Designing a minibinder against a bacterial B12-binding domain-containing protein

Target sequence: MTTAPVRVLLSKSFIDSHDRAIKTVATALRDASMEVVLIDYETPEDVVVAALDEDVDVVGLSFMSGGQVDVTATVLDALRTRGAGDVPVVVGGTIRPFDVPALEKAGVAAVFRGGEKLSAMAETFDRLGRRRREEVARHGTR

Starting binder: SPYEGFTDEDLERILEIAKNMPANSKAIYAPPKGATAEEVIARLLKRAAGKRPRRFEGLELEEYIRRRRAQ

The two are predicted to dock like this:
């Protein structure tokens, strides 16, 4: 009857002490009836392992101190290698306009650079997660 | 608050399950708005039995409990 809530993994580097921003996003997603797991990663592989362990529909990465292009590309490549390339990856935080084309070329599904309303971000996460579920169901892939 | 409507017994059980999880690393968990206490407890128990359990801490759970008990 009720569709299962979209499950989101949110993550930032363990060195990054800016917890408030990512927790504010987590609160907004929860309030939009999504299930959220939030971890700090030591390596990009930690994100991929957690995404598989938690069977998530969407991955969100927060960057406040650079590294966004390299880390995101590594996560996207590792998800594909492990058969989870259909999981959309969203990037947010302090993202320079210059880096957006590289992120999009790497396959990022959305980039949040600031100024977006939390409700609009939540709608994007929910839409991406539901779309991924629909595409998986349509193709019947194992 | 996603914890609205949880009994004190529910909240105590959630804290006990989370505290007793074997922990390789920590995760913050935010149950979806509208989840029942039963659904949250079931999710935590499933993760405690997993291959790589994480210690789940509820997003703002301890703050919620403190505020509720100060009323």
């Amino acid at each position: 009857m009720t569709t299962a809530p979209v499950r989101v993994l949110l993550s930032k580097s363990f060195i990054d002490s800016h917890d408030r921003a990512i927790k504010t996003v987590a609160t907004a997603l929860r309030d939009a009836s999504m299930e959220v797991v939030l971890i700090d990663y030591e390596t990009p592989e930690d994100v991929v392992v957690a995404a598989l362990d938690e069977d998530v529909d969407v991955v969100g990465l927060s960057f406040m101190s650079g590294g966004q292009v390299d880390v995101t590309a590594t996560v996207l490549d590792a998800l594909r290698t492990r058969g989870a390339g259909d999981v959309p990856v969203v990037v947010g935080g302090t993202i320079r306009p210059f880096d957006v084309p590289a992120l999009e070329k790497a396959g990022v599904a959305a980039v949040f650079r600031g100024g977006e309303k939390l409700s609009a971000m939540a709608e994007t996460f929910d839409r991406l997660g539901r779309r991924r579920r629909e595409e998986v169901a349509r193709h019947g892939t194992r | 608050s996603p914890y609205e409507g949880f009994t004190d017994e529910d909240l105590e059980r959630i804290l006990e399950i989370a505290k007793n999880m074997p922990a390789n690393s920590k995760a913050i968990y935010a149950p979806p708005k509208g989840a029942t206490a039963e659904e949250v407890i079931a999710r935590l128990l499933k993760r405690a039995a997993g291959k790589r359990p994480r210690r789940f801490e509820g997003l703002e759970l301890e703050e919620y409990i403190r505020r509720r008990r100060a009323q």

All structures and binding outcomes described here were predicted by computation, and none was measured.

1. The first variant was R47Y/L59Q. Binder R47, in the second helix, formed a salt bridge with target E54, and loop residue L59 lay against target K23, A26 and T27. The variant ranked far below the starting design, which served as the reference, and could not be placed reliably on the target. Losing either the charge pair or the nonpolar contact could have been responsible.

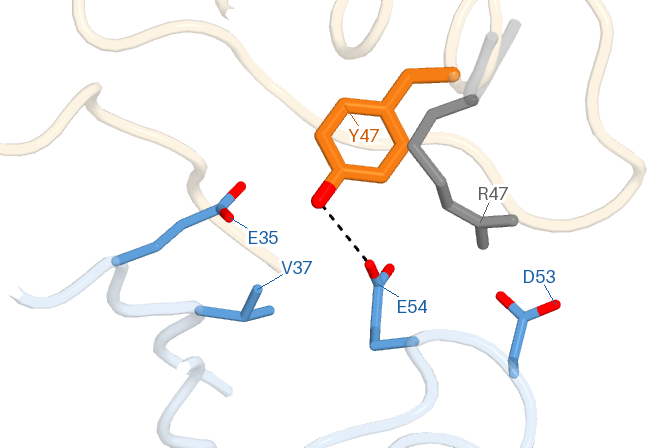
R47Y near target E35, V37, D53 and E54, with the old side chain gray, the new one orange and target residues blue. Dashes in these pictures mark polar contacts in a single prediction; the text goes by what most predictions agree on, which may be fewer bonds.

2. L59E changed only the leucine resting on the target helix at K23, A26 and T27. Predicted affinity was much lower, and no dependable binding mode emerged. Alanine, the threonine methyl and the lysine stem offer a greasy surface, where a carboxylate would probably shed water with little in return. Position 59 may therefore also explain the failure of variant 1.

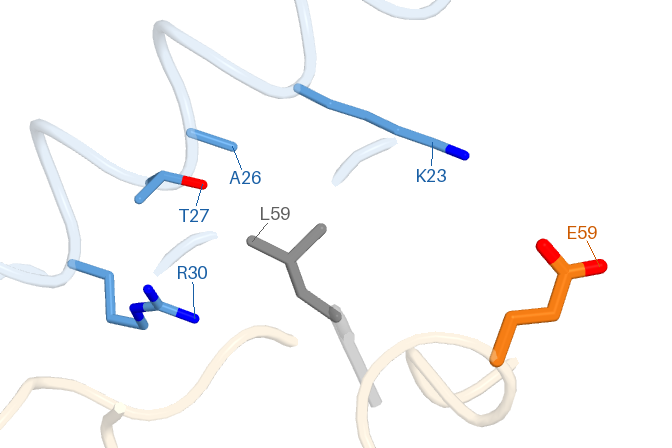
L59E laid onto the reference pose, with target K23, A26, T27 and R30.

3. A30I enlarged a residue in the binder's first strand that touched target R30 and V36 and shared a backbone hydrogen bond with V36. The swap was predicted to be strongly deleterious, leaving the placement uncertain. A bulky, branched side chain probably could not fit where the two backbones came so close.

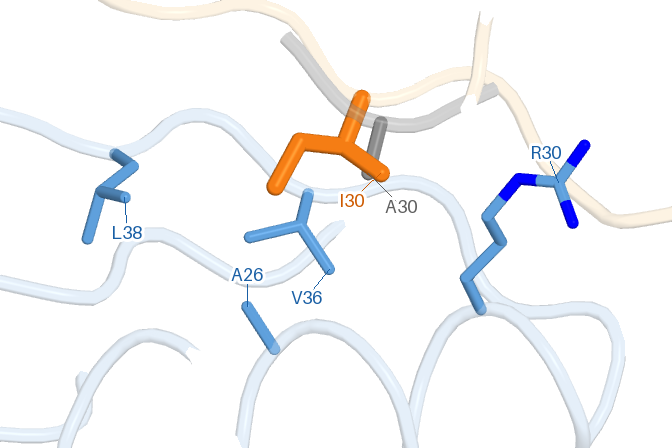
A30I with target A26, R30, V36 and L38.

4. R43G/R47H replaced two helix arginines. Binder R43 paired with target E35 while sitting near the like-charged R7, and binder R47 paired with target E54. This variant was inferior by the score and had no trustworthy pose. It gave up positive charge facing an acidic surface, and glycine may also have loosened the helix, but the two swaps could not be judged separately.

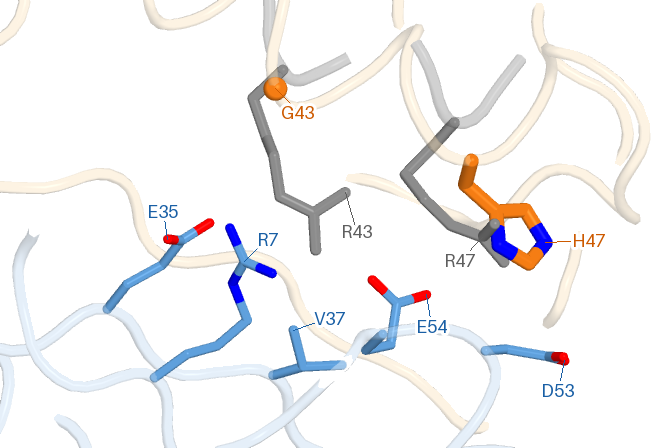
R43G/R47H laid onto the reference pose, with target R7, E35, V37, D53 and E54.

5. S25K/R47M altered a loop serine with no lasting target contact, along with the arginine paired with target E54. Together they were expected to enhance affinity, and the variant became the reference. Binder K25 formed a salt bridge with target D46, M47 kept contact with target E54, and binder R43 now touched target R7. Neither swap could claim the gain alone, but a charge at position 47 was evidently dispensable in this setting.

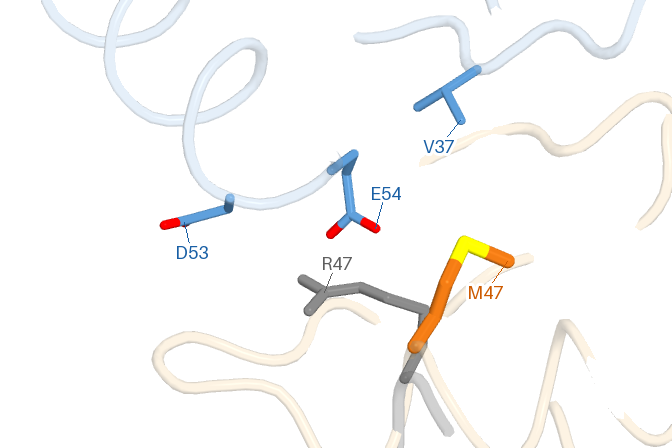
R47M with target V37, D53 and E54.

6. R54Y replaced a loop arginine that, in the new reference, touched target A50 and paired with target D53. Predicted affinity was higher, so the swap was carried forward with S25K/R47M. Binder Y54 settled against target I39, as did binder A27, while binder I28 reached target K23 and binder R52 hydrogen-bonded to the backbone of target D53. Binder K25 traded target D46 for E42, R43 lost its contact with target R7, and R52 left target V49. Covering a nonpolar isoleucine with an aromatic ring was plausibly worth more than an exposed salt bridge.

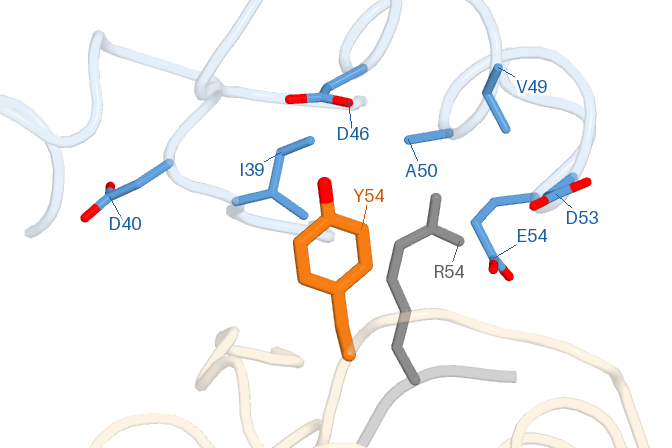
R54Y with target I39, D40, D46, V49, A50, D53 and E54.

7. Y29W/K33N changed a strand tyrosine lying against target E35 and a loop lysine that touched target D31 and hydrogen-bonded through its backbone to target R30 and S33. The pair ranked much lower than the reference. W29 kept the E35 contact and added a hydrogen bond to it, but N33 retained only the bond to R30. Binder A27, M47 and L59 also lost contacts, suggesting that one or both swaps shifted the fit more widely.

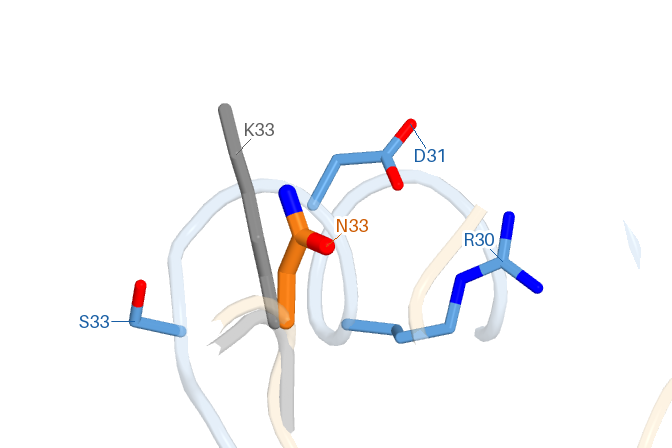
K33N with target R30, D31 and S33.

8. K51P put proline into a loop position that had no consistent contact with the target. It was expected to reduce affinity sharply. P51 did meet target D53, but the neighbouring binder R52 lost its contact and hydrogen bond with that residue, and binder A27 left target I39. Proline restricts the backbone and probably bent the loop out of its useful shape.

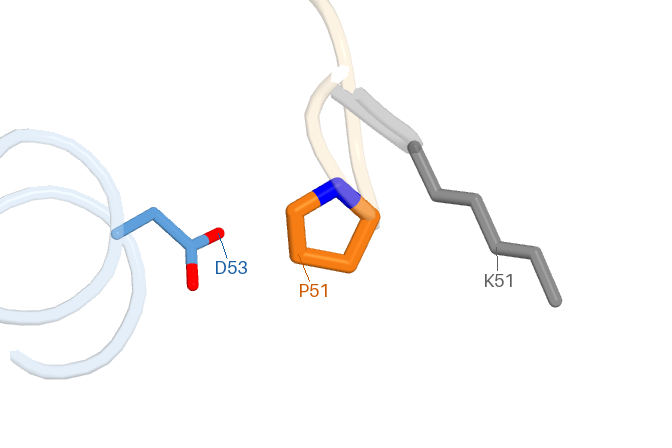
K51P with target D53.

9. K25R kept the positive charge of the loop lysine that paired with target E42. The variant was far inferior by the score. R25 paired with target D46 instead, and the binder lost the contacts of A27 with target I39 and K33 with target D31, plus the R52 hydrogen bond. The larger guanidinium group may have favoured a different seating, although lysine had also used D46 in variant 5, so the change of partner alone did not explain the drop.

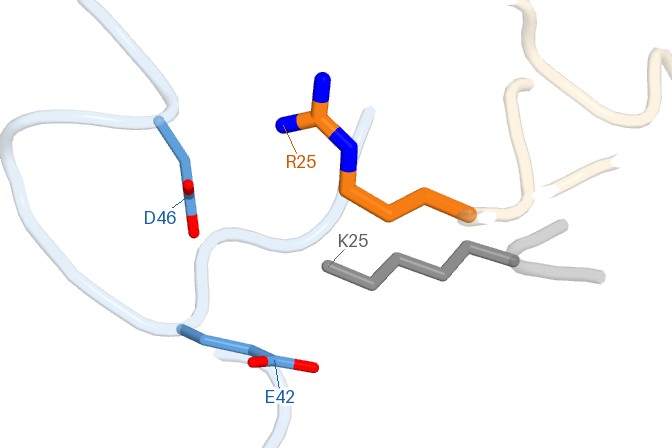
K25R with target E42 and D46.

10. R52K shortened the loop arginine that lay against target D53, hydrogen-bonded to its backbone and formed a salt bridge with target E54. Predicted affinity was lower. Lysine preserved the salt bridge but neither interaction with D53. Arginine's flat head donates hydrogen bonds in several directions, which probably let it serve both target residues at once.

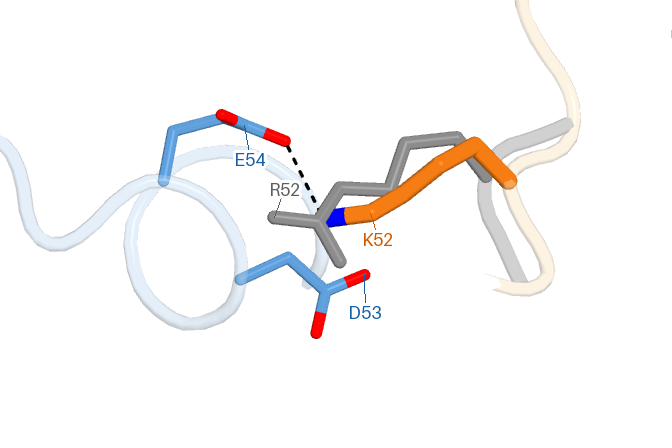
R52K with target D53 and E54.

11. R43V removed the helix arginine that now bridged target E35 and E54, close to target R7. The swap was predicted to be deleterious. Valine only grazed R7 and E35, and binder A27, I28 and K33 each lost an interaction. The salt bridges apparently outweighed any repulsion from R7, consistent with variant 4, and valine is also a poor helix former.

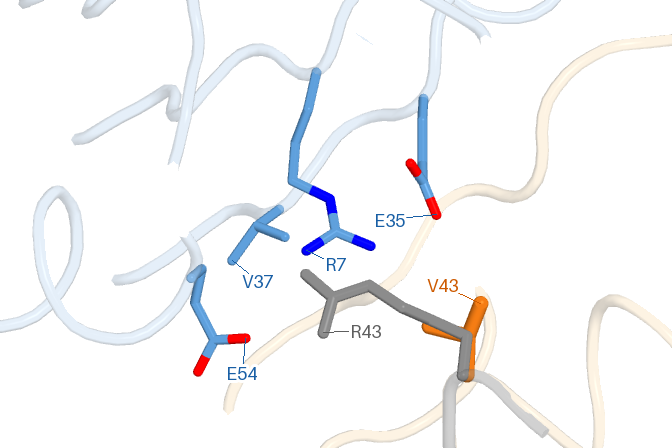
R43V with target R7, E35, V37 and E54.

12. Y29V replaced the aromatic ring resting on target E35. The variant ranked far lower. V29 no longer reached E35 and merely brushed target V36, while binder A27 and I28 came away from target I39 and K23. Valine suits a strand, but it probably left too much of the space beside E35 unfilled.

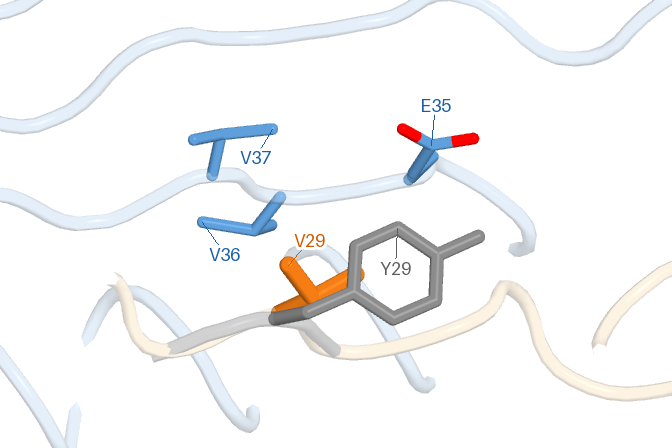
Y29V with target E35, V36 and V37.

13. I28Y altered the strand residue that touched target K23 and L38 and was hydrogen-bonded backbone to backbone with L38. A large reduction in affinity was expected. Y28 kept both interactions with L38 but lost K23, and binder K33, R52 and L59 each gave up an interaction. The long, rigid ring probably fitted less well than isoleucine between the target's strand and helix.

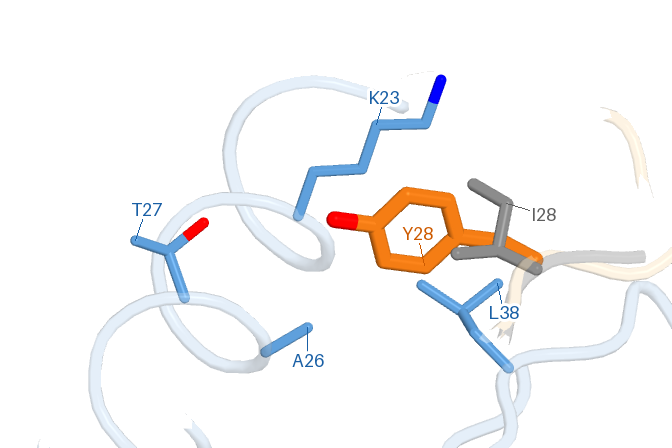
I28Y with target K23, A26, T27 and L38.

14. K33E/Y54E replaced the binder lysine beside target R30, D31 and S33 and the tyrosine covering target I39. Predicted affinity fell steeply, and the model found no convincing complex. E33 would face the like charge of target D31, while E54 would bring a carboxylate to a nonpolar spot ringed by acidic residues. Either could account for the result.

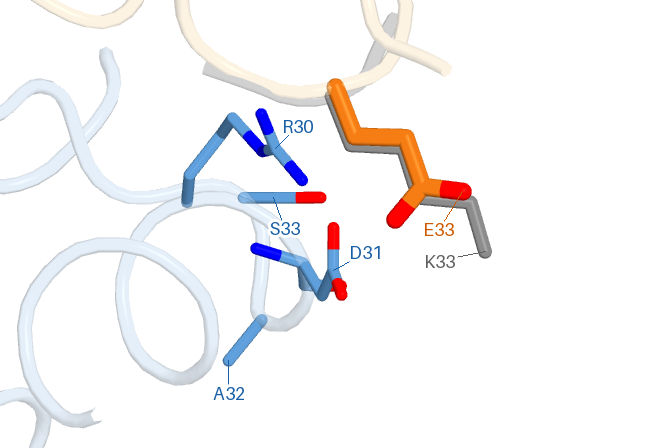
K33E laid onto the reference pose, with target R30, D31, A32 and S33.

15. N24E/K51P changed two loop residues, neither in sustained contact with the target. The combination was predicted to be highly deleterious. E24 found no partner, P51 only skimmed target D53, and binder R52 again lost its hold on D53. Since K51P alone had done comparable harm, little could be concluded about N24E.

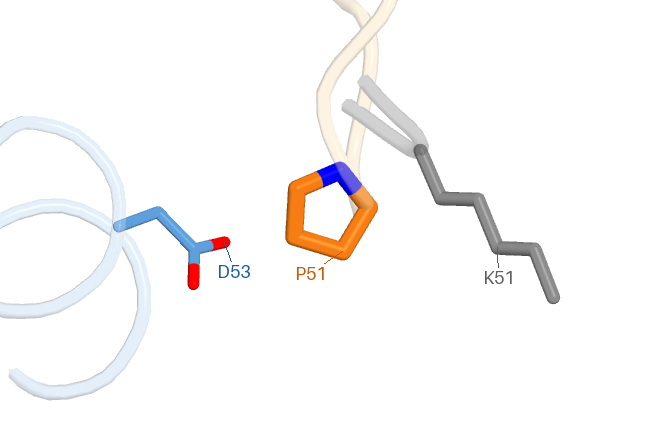
K51P with target D53.

16. I41R swapped a residue in the binder's second helix that had no regular target contact. It ranked well below the reference, by a large margin. R41 did not engage the target either, yet binder A27 lost target I39, and binder P32 lost target S33 and M34. Direct contacts offered no explanation, though the isoleucine may have supported the binder's own fold.

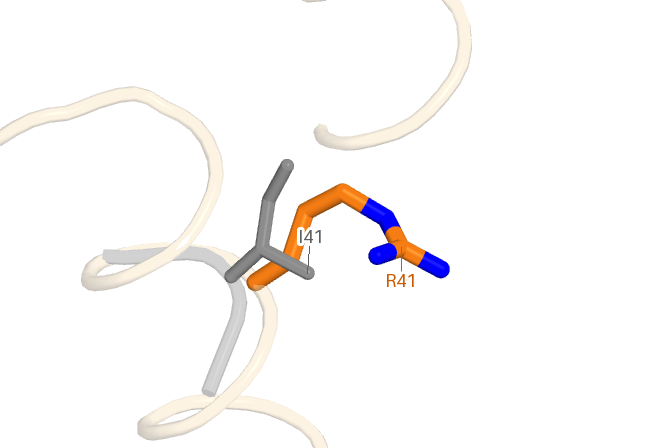
I41R, with no target residue close enough to be drawn.

The best design overall was variant 6, carrying S25K/R47M/R54Y. It ranked far higher than the starting design, and its interface was predicted with confidence.

Final binder: SPYEGFTDEDLERILEIAKNMPANKKAIYAPPKGATAEEVIARLLKMAAGKRPYRFEGLELEEYIRRRRAQ

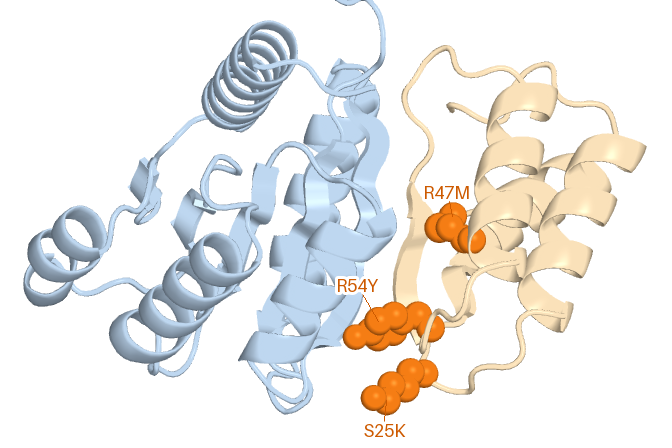
The final complex, with the target pale blue, the binder pale orange and the side chains that differ from the start shown as orange spheres.

For this target, the predictions favoured a binder strand paired through its backbone with target V36 and L38. That strand did best with an aliphatic I28, an aromatic Y29 over target E35 and a small A30. Nonpolar contacts surrounded it: binder L59 on the target helix at A26, T27 and R30, and binder Y54 and A27 on target I39. Binder P32 near target M34 and F56 on target V37 also contributed contacts but were never varied.

Around this core, the predictions favoured particular basic side chains facing the target's acids: R43 for E35 and E54, R52 for D53 and E54, and K25 for E42. K33 beside target D31 and M47 against target E54 belonged to the best design, though neither was tested alone. The changes to avoid were polar or acidic residues at binder position 59, extra bulk at 28 or 30, a small side chain at 29, proline at 51 and arginine in place of I41. Even exchanging lysine and arginine at 25 or 52 lowered predicted affinity, so side-chain shape appeared to matter as well as charge.